# A minibinder against a CBS domain-containing protein from Oxalobacteraceae

Target sequence: MDKPISTLMSPDVTTVRADDTIEAVGATLRSSGLTFVPVVDAPGDTVLGIISAEDIVRFEGAKRDPASVRAWEICSYKPVEVTADASACDVARLMVERQVHHVVVMDEDSLVGVVSSLDYVKEFIK

Starting binder: MSERERERRRAIVEAWIERYEEAQERGPDEEEYERLLEEADALRAAFGPDLIREFLREYRRRR

The predicted pose of the binder on its target:
Amino acid sequence: MDKPISTLMSPDVTTVRADDTIEAVGATLRSSGLTFVPVVDAPGDTVLGIISAEDIVRFEGAKRDPASVRAWEICSYKPVEVTADASACDVARLMVERQVHHVVVMDEDSLVGVVSSLDYVKEFIK
Amino acid sequence: MSERERERRRAIVEAWIERYEEAQERGPDEEEYERLLEEADALRAAFGPDLIREFLREYRRRR
């Protein structure tokens, strides 16, 4: 039976701040084993976008000092967003249609979770 | 700062975001990418980090 995406999502979301340096973002991705991270800003932790491993690779090609560039300068501003009660099956279809490996889960304007392709793999092997 | 000047500055930042997003979607070459980063730095220097972050949050709410 299909389930709400909230049953698959990671609710304790690792985030970075808009003014974090790319050096710090890269360290966060490496230390957490994550392939992407939402970028937020105060007040209310507004989700501005996401940074993926692909974004970091593109940045490294520019050979800029990662301590001098901020997360907001390289993030993707239009991540795929879904609500927590969205069907997990529908979200999977959306990820395939949009060719993305991750979505952010929102409750109104609040970030409540993230979902990656790996979360579906984990669910499949339960 | 006057409301008219603030709106002018916000429009400049939003235009940068749209150009950045369009470039990211098609895959910018190294020169274009570096230019976009330089422009972001210039915006932060000209307007200050607090105002830039206000505009980023406003952009999020509008999309």

All structures and mutation effects described here are computed predictions, not measurements.

## Helix 2 and the contacts flanking it

If we introduce E30A and E34P into the starting binder, our template, we expect looser binding. Binder E30 only grazes target G61, while E34 rests against target A62, and neither replacement keeps a steady contact. Proline may also distort helix 2, which would explain why binder Y33 slips off target F59 and A62.

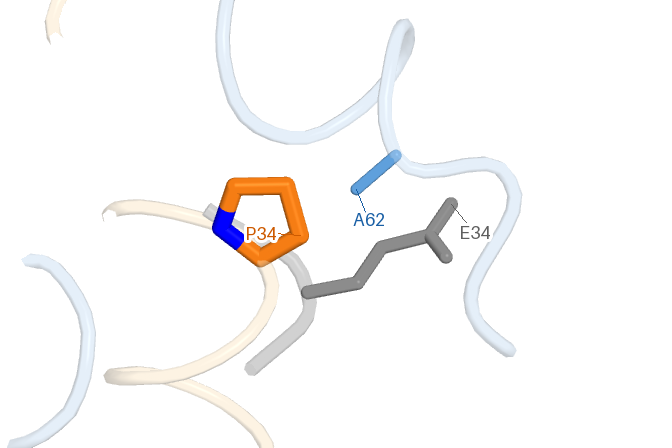
E34P near target A62, with the old side chain in gray, the new one in orange and target residues in blue. Here and below, any dashes link polar atoms that lie close in one sampled model; the description keeps to bonds found in a majority of the models.

The short version for I17N, R53N and R60K: likely much worse binding. In the template, I17 lies against target Y77, R53 pairs with target D19 and D41, and R60 reaches target E81 and the V47 backbone. The mutant has no reliable docked structure, so we cannot tell which contact gives way.

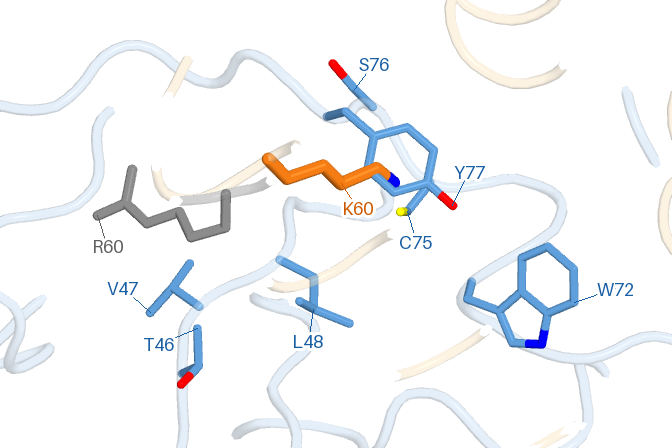
R60K laid onto the template's pose, near target T46, V47, L48 and Y77.

Next come E21M and Y33W, predicted to reduce binding sharply. Methionine lies along target S76, Y77 and K78 but gives up the glutamate's hydrogen bond to the Y77 backbone. Binder Y33 spans target R58, F59 and A62, whereas tryptophan keeps only R58, perhaps because its larger ring fits poorly. Binder L37 also loses target F59.

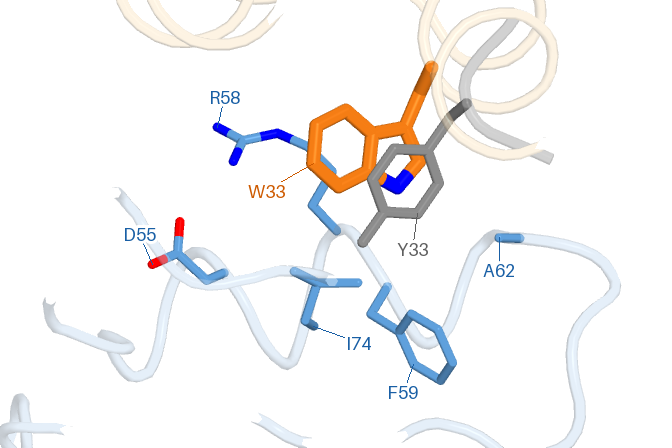
Y33W with target R58, F59 and A62.

The L37N and R63F mutant is one to drop, with far weaker predicted binding. Binder L37 sits against target F59, R64 and E73, while R63 only brushes target Y77 and K78. No dependable pose emerges, but a polar amide beside the F59 ring is the more obvious suspect.

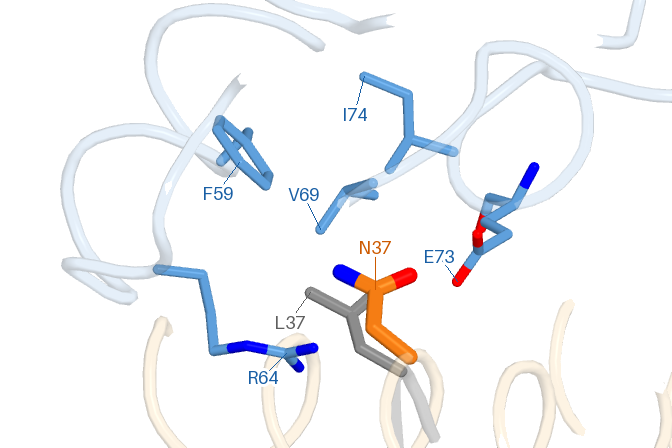
L37N laid onto the template's pose, near target F59, R64, V69 and E73.

For E30K with Y33S, the modelled interface binds much worse. Neither new side chain holds on to the target. Serine is probably too short to cover the surface that the tyrosine occupies, and binder W16, over on helix 1, comes away from target W72 and E73.

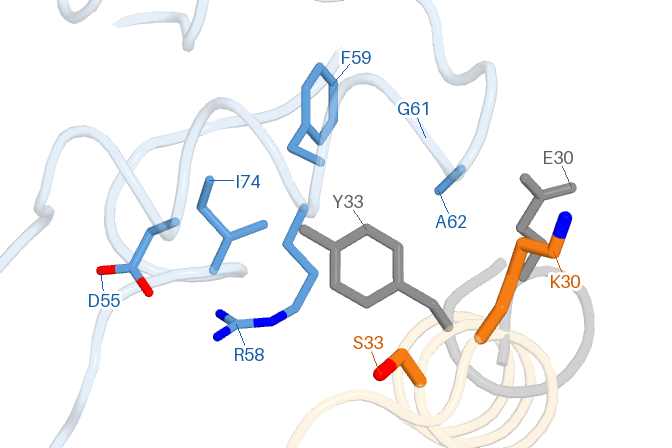
Y33S and E30K with target R58, F59, G61 and A62.

If we introduce Y33M and R63K, binding is expected to loosen. Lysine loses an already marginal contact, and methionine, although hydrophobic, makes no lasting contact in the tyrosine's place. With the tryptophan and serine mutants, this suggests that the shape of the Y33 ring matters, though each carries a second mutation.

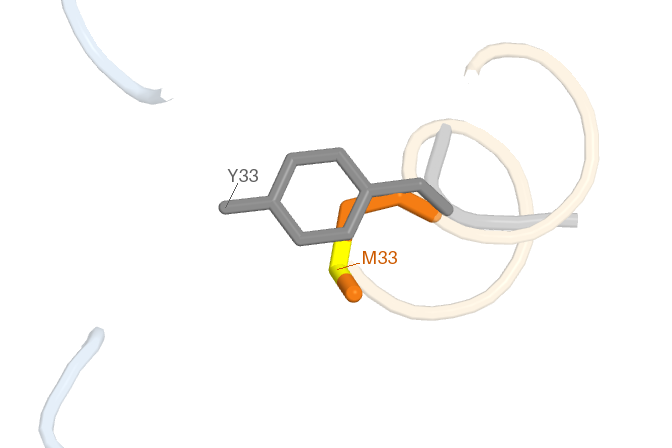
Y33M with the old binder laid onto the new pose, and no target residue close enough to be drawn.

## Around target W72 and Y77

The short version for Y20D and R44Y: likely worse binding. Binder Y20 covers target I74 and Y77 and hydrogen-bonds to the I74 backbone, whereas aspartate just skims target C75 and Y77. The new Y44 keeps the arginine's contact with target W72 and removes a positive charge near target R70, so losing the ring at position 20 seems the likelier cause.

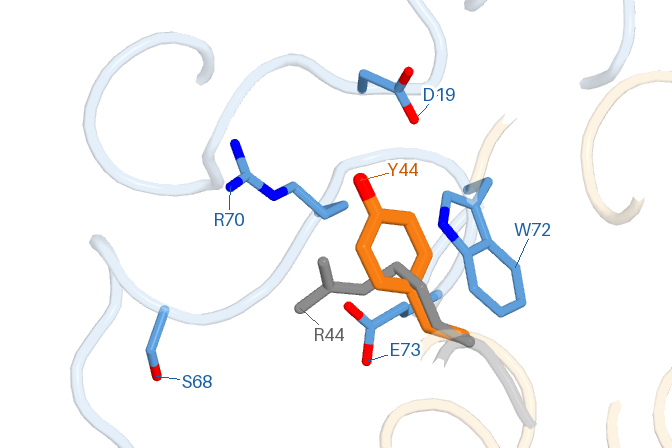
R44Y with target S68, R70, W72 and E73.

For L37A with L56Y, the predicted call is a large drop in binding. Binder L56 nestles among target L48, W72 and Y77, where tyrosine may be too bulky, while alanine removes most of the side chain that meets target F59. Without a trustworthy pose, either explanation remains possible.

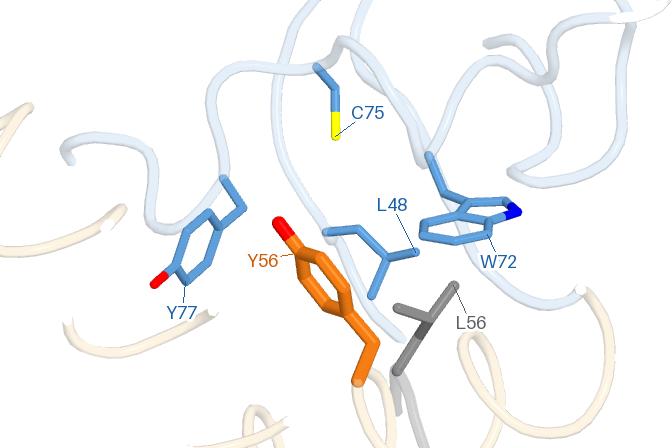
L56Y with target L48, W72, C75 and Y77.

The E21H and Q24Y mutant brings no real gain or loss in predicted binding. Histidine trades the glutamate's contacts with target Y77 for one with K78. Tyrosine preserves the glutamine's hydrogen bond to target D55 and also leans on S76. Binder W16 leaves target W72 and E73 here too, so that loss alone need not explain the Y33 results.

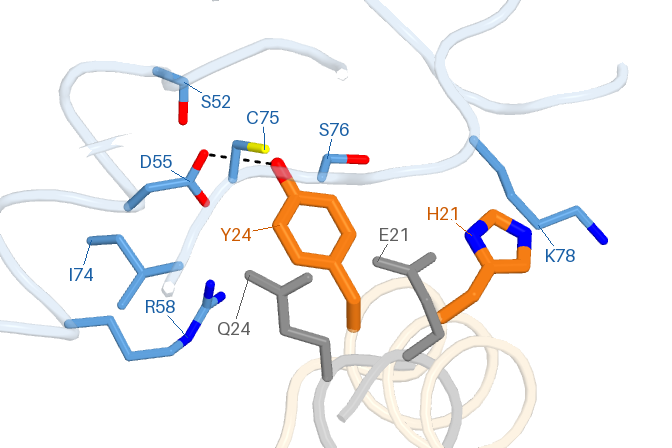
Q24Y and E21H with target D55, S76 and K78.

With Q24N and R60L, the interface is modelled to bind worse. The shorter asparagine hydrogen-bonds to target R58 instead of D55. Leucine finds target L48 and Y77, but cannot replace the arginine's salt bridge to E81 or its hydrogen bond to the V47 backbone. The new hydrophobic contact apparently does not repay these polar losses.

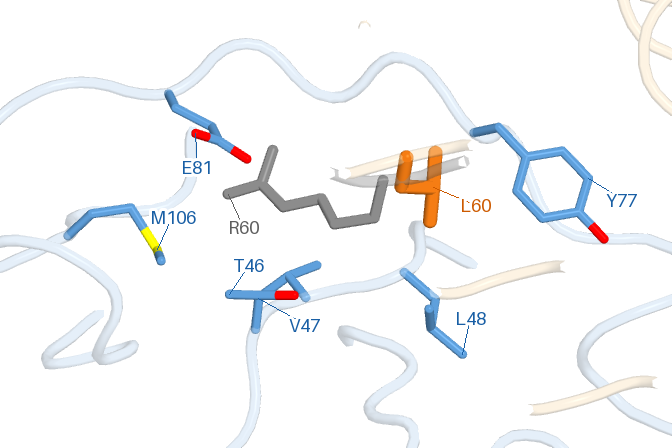
R60L with target T46, V47, L48, Y77 and E81.

## The face from target R58 to R64

If we introduce I17W, P28Y and L37E, we expect much looser binding. Large rings replace the isoleucine on target Y77 and the loop proline on target R58, and a carboxylate replaces the leucine near target F59 and E73. Crowding or a buried charge could be responsible, but the predicted complex is too uncertain to say.

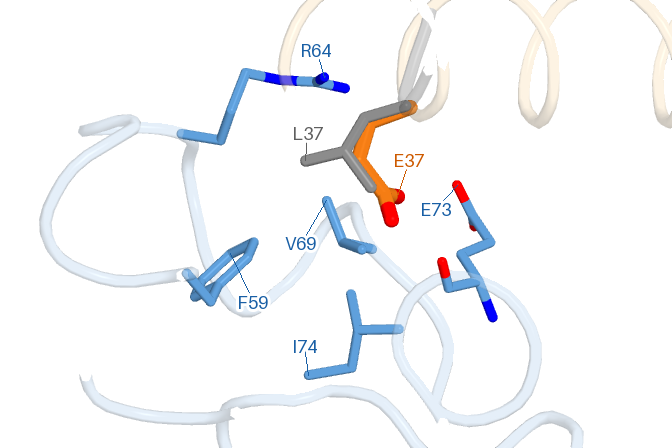
L37E laid onto the template's pose, near target F59, R64 and E73.

The short version for E30V and E38D: likely little change in binding. Valine remains peripheral, grazing target G61 and A62, which suggests that position 30 matters little. Aspartate turns the glutamate's fleeting contact with target R64 into a salt bridge, with no evident benefit, so the template stands.

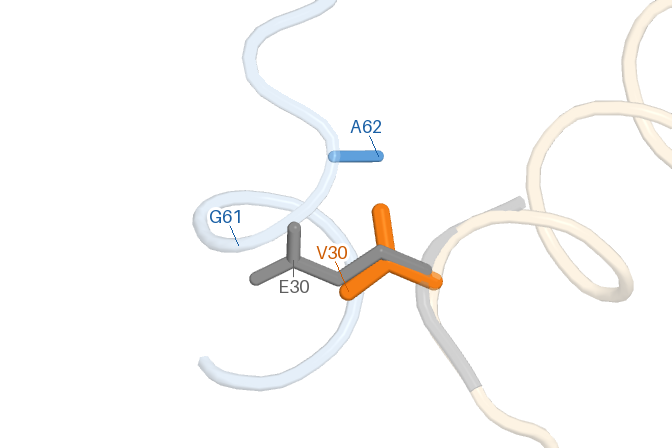
E30V with target G61 and A62.

## Polar partners across the interface

For Q24R with A40S, the predicted call is enhanced binding. Arginine turns the hydrogen bond with target D55 into a salt bridge and lies against S76, despite the like charge of target R58 nearby. Serine keeps the alanine's fit against target W72 and E73 and adds a hydrogen bond to E73. Either mutation could account for the gain, and both enter the template.

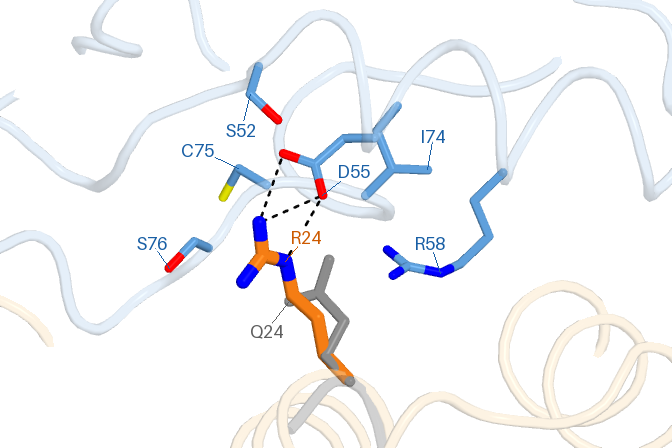
Q24R with target D55, R58 and S76.

The E21T, R53E and R60K mutant is a keeper, predicted to bind better than the updated template. Threonine lets go of target Y77 but still touches K78. Lysine retains the arginine's bonds to target E81 and the V47 backbone. E53 gives up salt bridges with target D19 and D41, and sits near the like-charged D41 while gaining a hydrogen bond to the A42 backbone.

These contacts do not readily explain the improvement. All three mutations carry forward, and since R60K is accommodated here, it probably did not cause the earlier setback with I17N and R53N by itself.

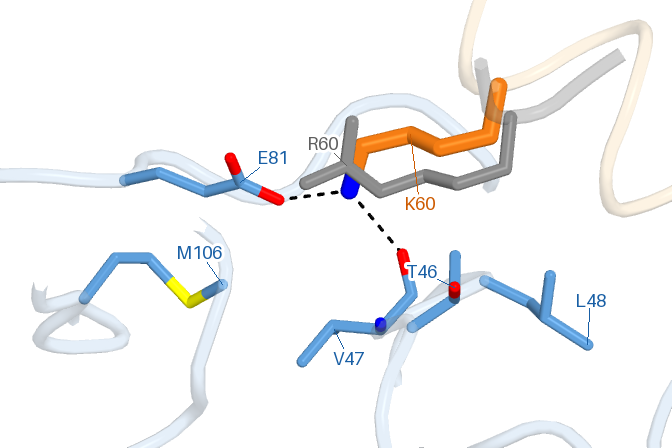
R60K with target T46, V47 and E81.

For I17H with K60R, the interface is computed to bind far worse. No convincing pose remains to inspect. Arginine already served at position 60 in earlier templates, so suspicion falls on histidine replacing the isoleucine against target Y77. The asparagine and tryptophan mutants at position 17 fit that reading.

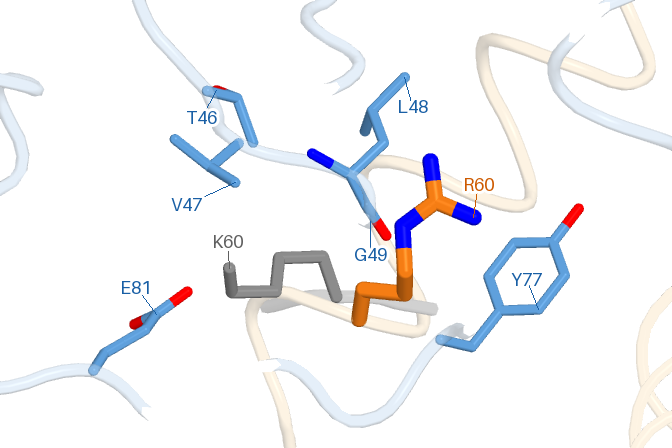
K60R laid onto the template's pose, near target T46, V47, Y77 and E81.

If we introduce L37I and E53D, predicted binding holds about steady. Isoleucine stays on target F59 while exchanging R64 for V69, consistent with this site needing a sizeable aliphatic group. Aspartate reproduces the glutamate's contacts with target D41 and A42, although binder K60 loses its hydrogen bond to the target V47 backbone. Neither mutation is retained.

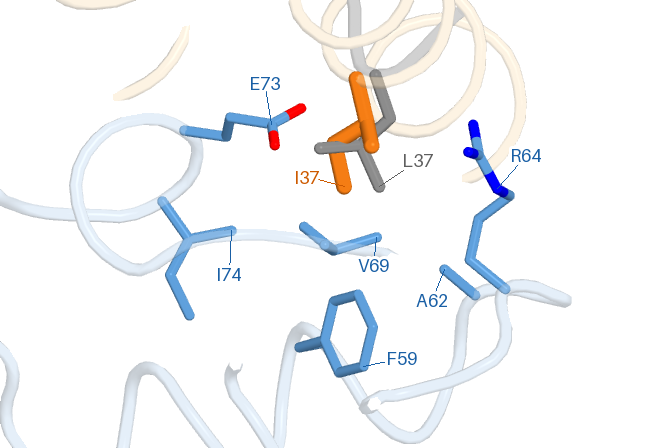
L37I with target F59, R64 and V69.

## What the target wants from a binder

The best design carries E21T, Q24R, A40S, R53E and R60K. It has a confidently modelled interface and is predicted to bind far better than the starting binder.

Final binder: MSERERERRRAIVEAWIERYTEARERGPDEEEYERLLEESDALRAAFGPDLIEEFLREYKRRR

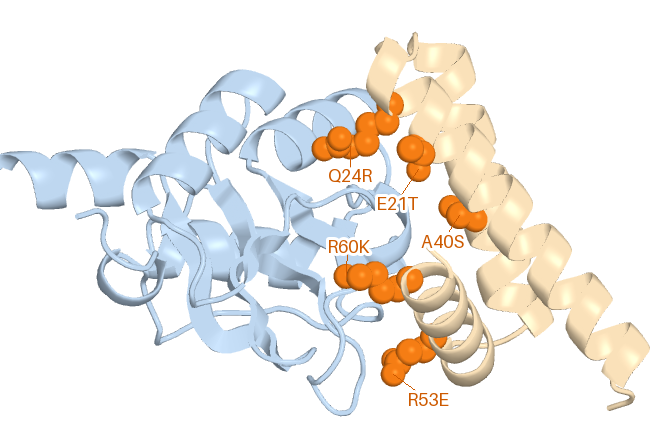
The final complex, with the target in pale blue, the binder in pale orange and side chains that differ from the start as orange spheres.

The predictions favor keeping the binder's hydrophobic contacts much as they are, though every mutation was tested in combination. That means isoleucine at 17 and tyrosine at 20 against target Y77, tyrosine at 33 across target R58, F59 and A62, leucine or isoleucine at 37 on target F59, and leucine at 56 among target L48, W72 and Y77. Binder W16 and I52, never mutated, also cover target W72.

Around these, they favor arginine at 24 for target D55, a small hydroxyl at 40 for target E73, and lysine or arginine at 60 for target E81 and the V47 backbone. Binder position 53 accepts an acid despite neighboring target D41, while 21 and 30 appear fairly permissive.

They argue against larger rings at binder positions 17, 33 and 56, polar or very small side chains at 17, 20, 33 and 37, proline within helix 2, and removing the positive charge at 60.